# Designing a minibinder for a Streptomyces recombinase domain

A surface that mixes positive charge, negative charge and exposed nonpolar groups poses an awkward chemical problem. A binder must put the right partner opposite each patch, while making up for the water it strips from every polar group. The target here, a resolvase/invertase-type recombinase catalytic domain-containing protein from Streptomyces, presents such a surface.

Target sequence: MKQISIARVAAADRRVRVGRYTLVDPGGDPADRLAETHTLVRRHGWQAPITTFDSTGMTDPAIRPQIARLYGAICRKEIDGIVAVSRIDISAFHSVYGDTLAAIRSRGGFLALVRSETTL

Starting minibinder, 72 residues: MSERKKRLIAQAEELLSKLREKGVNIDIDLSGLTEDELDDLVETLRNAYKDGNYELAVYMARALERKAKARQ

Predicted starting complex, target first:
């Protein structure tokens, strides 16, 4: 399934806005993975009005407080998409990852990964 | 030192001062950071101040200081 085109946002003659996001285990330090997201954001010239993380460990994305906040920000058009490092920030389970990607797209948003979908 | 780096340092110092007024003390040597690291720090500090996410600001500052020390 094709991501919603970032070109549609750029054609509105404004900068793309994103939430930078990562998932860590309880007590984990998110900084290095979040720094990777900054690299991608800077490369594209995007804005990142939200930078956050969940420290729940691998849980269903639907119940994570910070990713839920990002879904709301997409719905309110405060951001256009989410930037994570790899699919493990969403889910190691292919079907859950796919469902999450579809949910983001249905809200008019996109998900961008710093690493390929096959890299953890 | 580049003009961009000077601007980023000034922005980070302003944000660190605002966080200090909120009771959040972050002690970091900005001179050892790269321009990209400073850019990320400024963005993170700005978001932390706006959102009240001070734990994230502390994590980022500590990580960047560790990276700067490792380059010595």
């Amino acid at each position: 399934m094709k991501q919603i085109s970032i070109a549609r946002v750029a054609a509105a003659d404004r900068r793309v806005r994103v939430g930078r996001y990562t998932l860590v285990d309880p007590g984990g330090d998110p900084a290095d993975r979040l720094a990777e997201t900054h690299t991608l954001v800077r490369r594209h010239g995007w804005q990142a009005p939200i930078t956050t993380f969940d420290s729940t460990g691998m849980t269903d994305p639907a119940i994570r407080p910070q990713i839920a906040r990002l879904y709301g920000a997409i719905c309110r058009k405060e951001i256009d998409g989410i930037v994570a490092v790899s699919r493990i920030d969403i889910s190691a389970f292919h079907s859950v990852y796919g469902d999450t990607l579809a949910a983001i797209r249905s809200r008019g948003g996109f998900l961008a990964l710093v690493r390929s979908e096959t890299t953890l | 030192m580049s003009e961009r780096k000077k601007r980023l340092i000034a922005q980070a110092e302003e944000l660190l001062s605002k966080l200090r007024e909120k009771g959040v003390n972050i002690d970091i040597d900005l001179s050892g950071l790269t321009e990209d690291e400073l850019d990320d720090l400024v963005e993170t500090l700005r978001n932390a101040y706006k959102d009240g996410n001070y734990e994230l600001a502390v994590y980022m500052a500590r990580a960047l200081e560790r990276k700067a020390k490792a380059r010595q």

Nothing here is measured in the laboratory: structures and binding effects alike are computational predictions.

In the starting model, binder helix 2 offers acidic side chains to the target's R20, R42 and R69. Helix 3 rests L56 and Y59 against the target's F53, and pairs R66 and K67 with the target's D29 and D32. A script chooses the substitutions, all in the binder, and each mutant is compared with the parent sequence, meaning the best design so far.

1. Y to R at position 59 and A to S at position 63, both in helix 3, give a predicted gain. R59 keeps the tyrosine's packing against target P30 and F53 and adds a hydrogen bond to the backbone of target G28. Where A63 only grazes the surface, the serine hydroxyl bonds to target D29. Either new bond may help, but neither is tested alone. This mutant becomes the parent sequence.

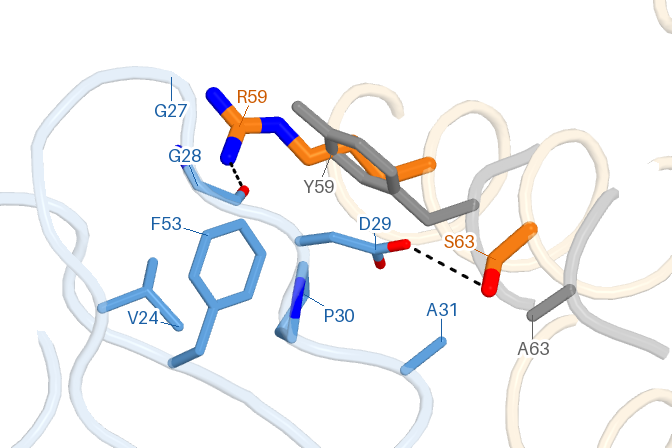
Y to R at position 59 and A to S at position 63, with old side chains gray, new ones orange, and target residues including G28, D29 and F53 blue. Only one of the repeated predictions is pictured each time, with dashes for its possible hydrogen bonds; the discussion ignores those that don't recur across predictions.

2. Reverting R to Y at position 59 is predicted to be tolerated, with no real change. The tyrosine now makes the same backbone bond to target G28 and lies against target D29, P30 and F53. Both side chains combine a flat surface with a hydrogen bond donor, which may be why either serves. The parent sequence keeps R59.

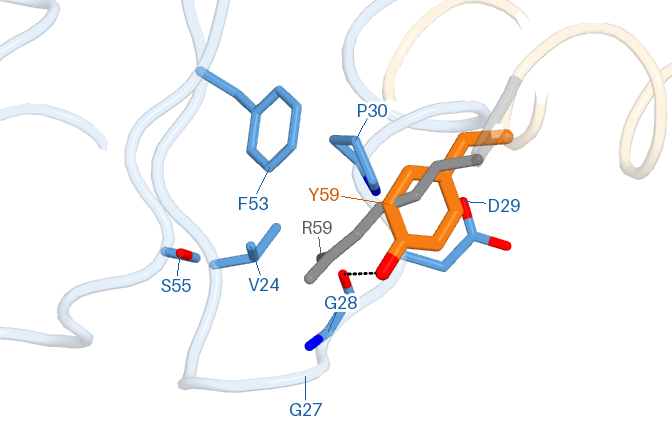
R to Y at position 59, beside target G28, D29, P30 and F53.

3. E to D at position 43, K to R at position 50 and D to E at position 51 produce a large predicted loss. In the parent sequence, these helix 2 residues engage the target's R20 and R42, its P49 backbone and its R69, respectively. The mutant cannot be placed reliably on the target and is dropped. Every charge is preserved, so length or shape may matter, though no single substitution can be blamed.

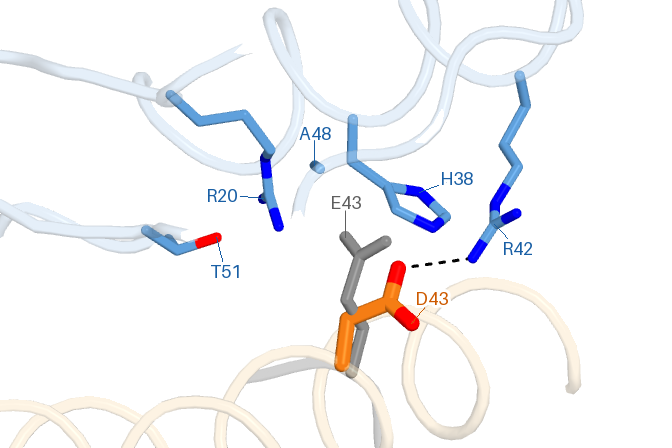
E to D at position 43, near target R20, H38 and R42.

4. With K to I at position 18, E to D at position 43 and R to Y at position 59, the mutant outperforms the parent sequence in silico by a wide margin. Position 18, in helix 1, has no lasting target contact before or after. The shorter D43 keeps the salt bridge to target R20 and gives up target R42, while Y59 lies along the target's G28 to P30 and F53.

Nearby, binder T44 gains a hydrogen bond to target R20, and binder D40 gains a backbone hydrogen bond with target H38. Helix 2 may be better seated, but the credit belongs to the set. All three substitutions carry forward.

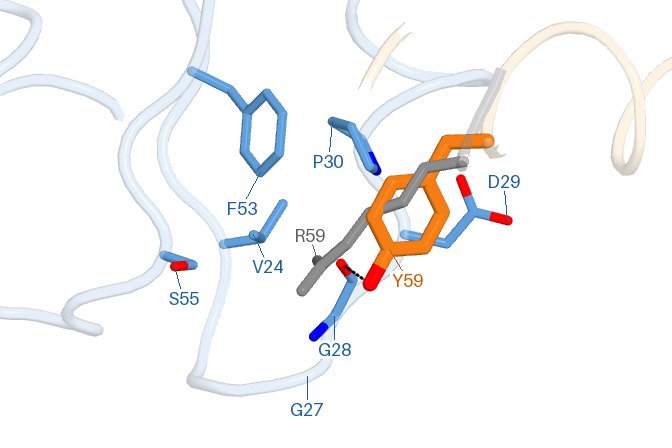
R to Y at position 59, with target G27 to P30 and F53.

5. K to R at position 67, in helix 3, underperforms in silico. Lysine and arginine both form a salt bridge with target D32, so the contacts do not explain the difference. The lysine stays.

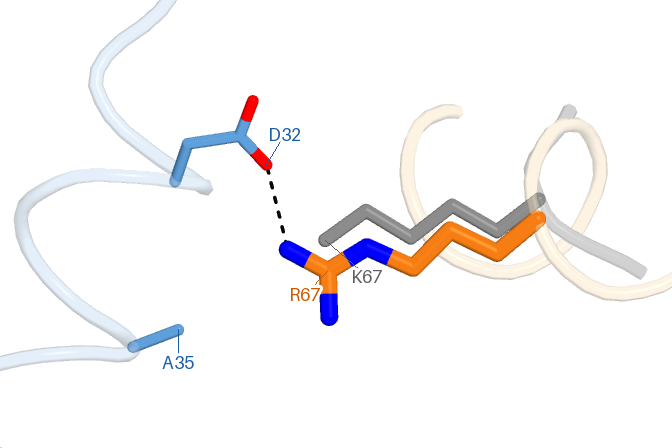
K to R at position 67, near target D32 and A35.

6. D to S at position 40 and T to W at position 44 are predicted to be severely damaging. Both original helix 2 residues bond to target R20, and D40 also touches target H38. Serine removes a charge and tryptophan adds considerable bulk, which could crowd this polar junction. With no dependable model of the complex, that remains an inference, and the pair is discarded.

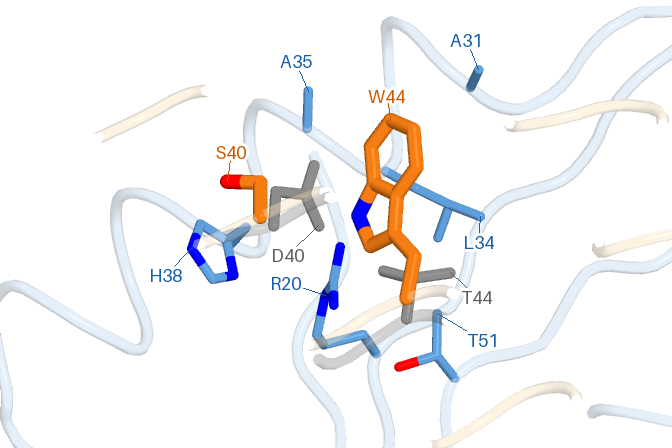
D to S at position 40 and T to W at position 44, overlaid on the parent pose near target R20, H38 and T51.

7. D to P at position 39 brings a large predicted loss. The aspartate hydrogen-bonds to target H38 and pairs with target R42, whereas the mutant finds no convincing placement. Proline lacks both the carboxylate and the backbone NH, so it may cost these contacts and distort helix 2 as well. D39 is retained.

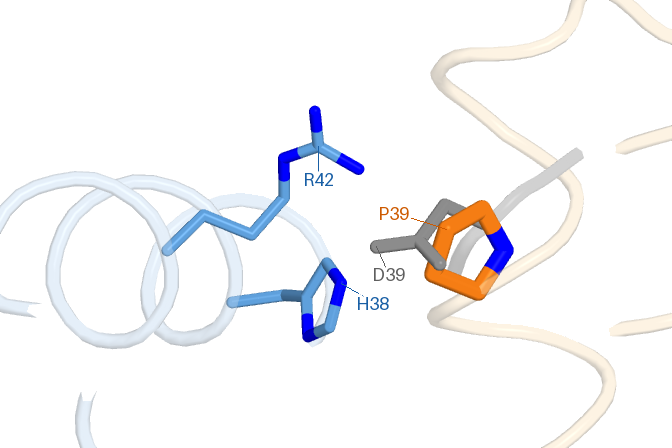
D to P at position 39, beside target H38 and R42.

8. L to A at position 64 is predicted to be advantageous. Neither side chain at this helix 3 position touches the target consistently, but binder M60 now settles against target A31, and binder T44 against target T51. The effect seems indirect: a smaller residue may let the helices adjust to the surface. A64 joins the parent sequence.

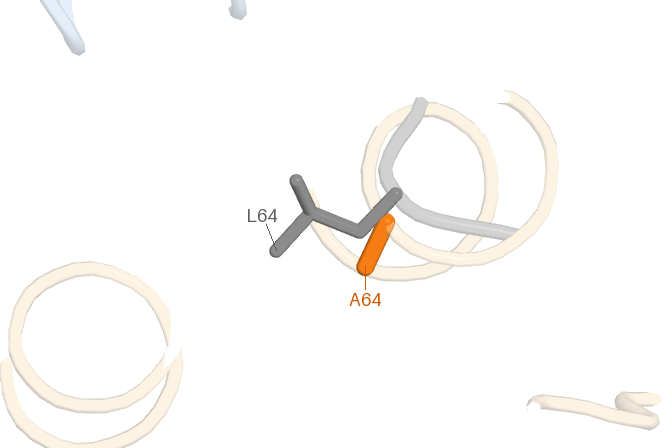
L to A at position 64, with no target residue close enough to draw.

9. Combining D to E at position 51 with K to L at position 67 makes the mutant underperform badly in silico. The salt bridges to target R69 and D32 vanish, and the binder adopts a different pose, with E51 unengaged and L67 against target F93. Those charge pairs, on separate helices, may together help orient the binder. Neither substitution is kept.

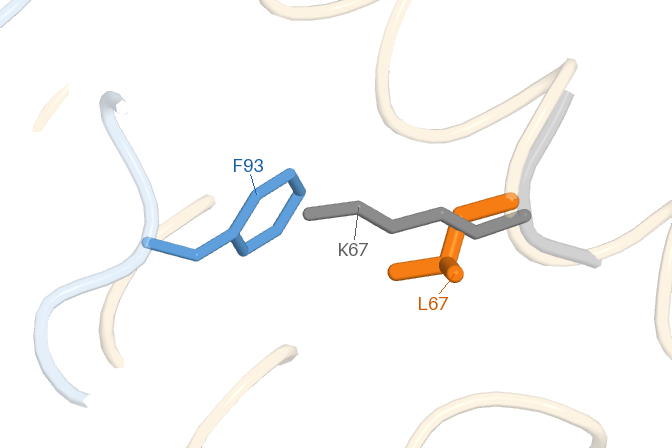
K to L at position 67 near target F93, with the parent binder overlaid on the mutant's pose.

10. D to L at position 43, E to W at position 55 and K to L at position 67 are predicted to be highly damaging. The leucines cannot replace the salt bridges to target R20 and D32, and tryptophan is much larger than the helix 3 glutamate that leans on target F53. No reliable pose emerges. Lost charge pairing is a plausible cause, and the parent sequence stands.

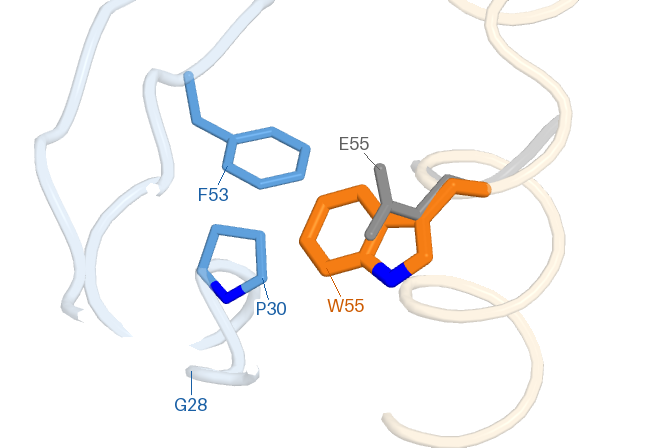
E to W at position 55, overlaid on the parent pose near target G28, P30 and F53.

11. L to F at position 56, S to R at position 63 and R to A at position 66, all in helix 3, cause a large predicted loss. In the parent sequence, L56 covers target T51 and F53, S63 only brushes the surface, and R66 pairs with target D29. The mutant moves elsewhere: F56 meets target H44, W46 and F110, R63 pairs with target D13, and A66 has no regular partner. The altered helix apparently suits the original site less well, and it is not carried forward.

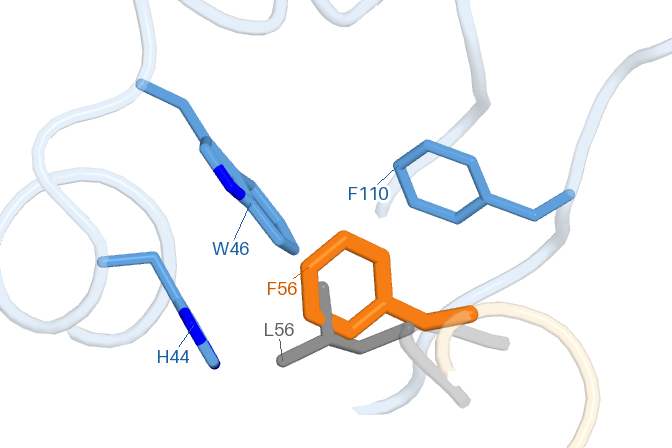
L to F at position 56 near target H44, W46 and F110, with the parent binder overlaid on the mutant's pose.

12. D to F at position 40 is predicted to be tolerated, leaving performance about level. The salt bridge to target R20 goes, but the ring lies against target L34, A35 and H38, and binder N47 gains contacts with target I50 and T51. Packing may compensate for the missing charge, which suggests that losing this charge does not by itself explain mutant 6. The parent sequence keeps D40.

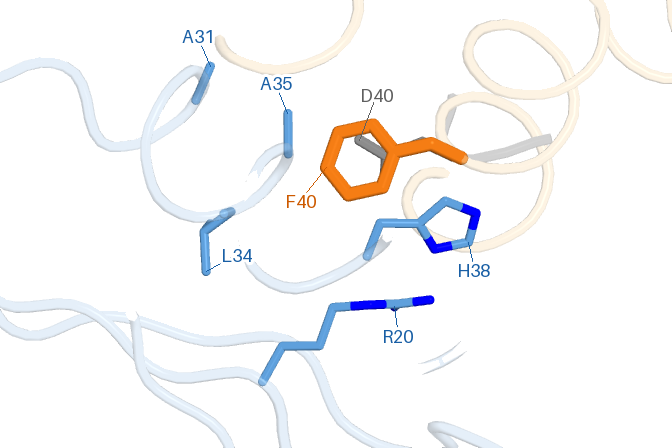
D to F at position 40, beside target R20, L34, A35 and H38.

13. A mutant with N to D at position 47, D to L at position 51 and E to F at position 55 underperforms heavily in silico. Beforehand, N47 in helix 2 bonds to the backbone of target A48, D51 pairs with target R69, and E55 touches target F53. Afterward there is no trustworthy pose. Aspartate lacks asparagine's hydrogen bond donor, which is one possible cause among several. All three are set aside.

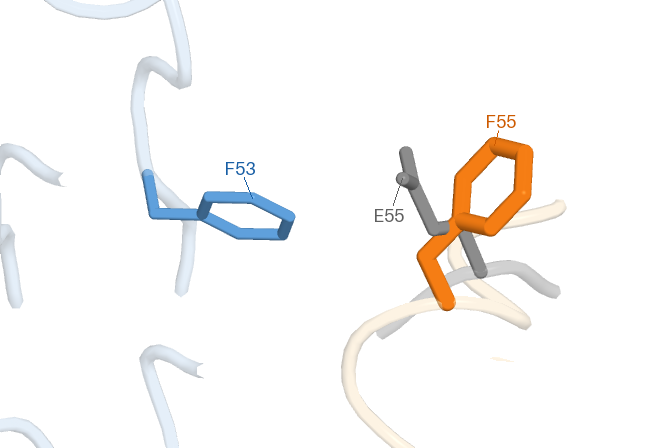
E to F at position 55, overlaid on the parent pose beside target F53.

14. D to A at position 51 makes essentially no predicted difference. Alanine gives up the salt bridge and scarcely reaches target R69. That pairing therefore looks dispensable on its own, and its removal is unlikely to be the whole story in mutants 9 and 13. The parent sequence is unchanged.

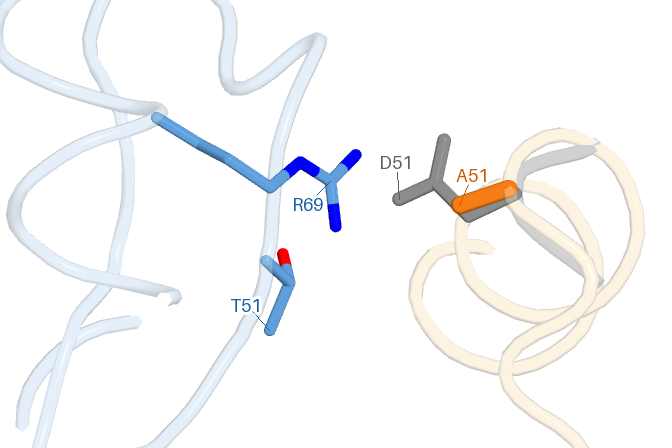
D to A at position 51, near target T51 and R69.

15. D to Q at position 36 is neutral in silico. Both residues only skim target H38 from helix 2, so there is probably little interaction to win or lose. D36 remains.

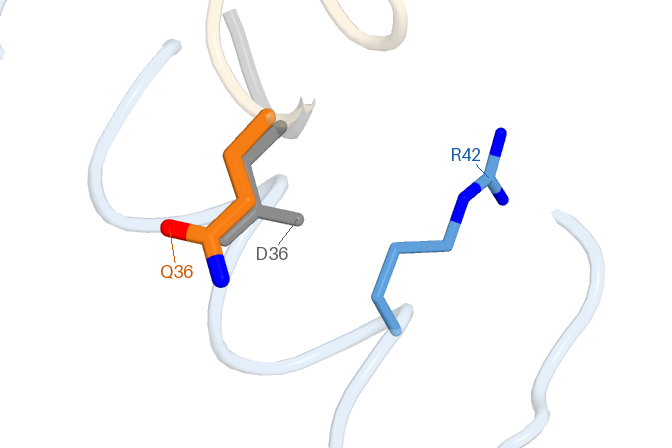
D to Q at position 36, with target R42.

16. R to A at position 4, D to T at position 51 and L to Q at position 56 lead to a large predicted loss. R4, in helix 1, has no persistent target contact, and the D51 bridge to target R69 already looks optional. Suspicion falls on placing a polar amide where leucine covers target T51 and F53, although that substitution is not isolated. The mutant has no well-defined pose and is rejected.

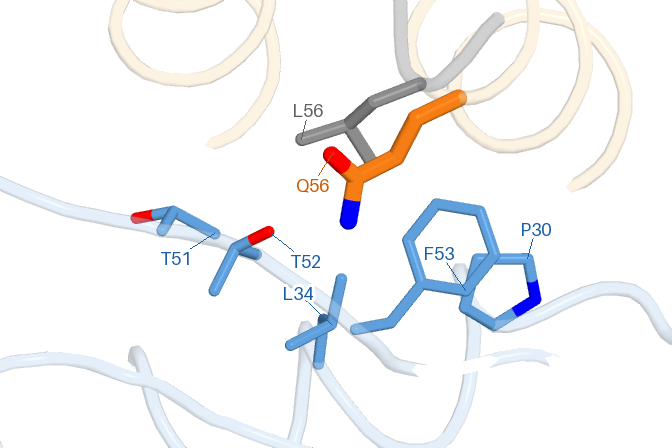
L to Q at position 56, overlaid on the parent pose near target L34, T51 and F53.

17. R to V at position 4, D to T at position 51 and L to Y at position 56 are predicted to be strongly damaging. Again, the complex cannot be modelled with confidence. Tyrosine may be too bulky for leucine's place against target T51 and F53, but this mutant shares threonine at binder position 51 with the previous one, so that could also contribute. The parent sequence is retained.

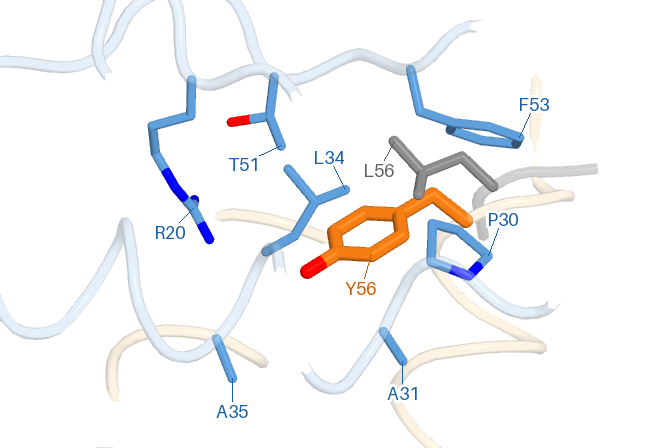
L to Y at position 56, near target P30, L34, T51 and F53.

The best design overall is mutant 8, which far outperforms the start in silico and has a confidently predicted interface. It carries K to I at position 18, E to D at position 43, A to S at position 63 and L to A at position 64, with position 59 back at tyrosine.

Final sequence: MSERKKRLIAQAEELLSILREKGVNIDIDLSGLTEDELDDLVDTLRNAYKDGNYELAVYMARSAERKAKARQ

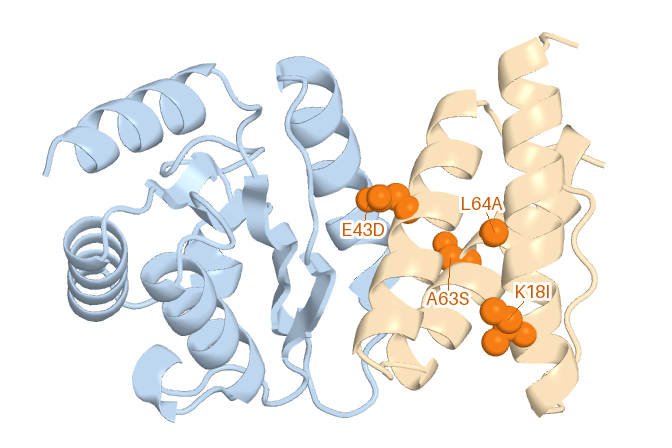
The final complex, with the target pale blue, the binder pale orange and side chains that differ from the start as orange spheres.

The predictions favor an acidic, polar face on binder helix 2: D39 for target H38 and R42, D43 and T44 for target R20, and N47 for the backbone of target A48. Binder position 40 accepts either aspartate or phenylalanine, and positions 36 and 51 can each give up their charge.

On helix 3, they favor leucine at position 56 against target T51 and F53, and a residue at position 59 that both packs and bonds to the target's G28 backbone, as tyrosine and arginine do. Alanine is preferred to leucine at position 64. Positive charges at positions 66 and 67 meet target D29 and D32, with lysine preferred to arginine at 67. The predictions argue against proline at position 39, and against combinations that strip several polar contacts, replace L56, or put large aromatic rings at positions 44 or 55.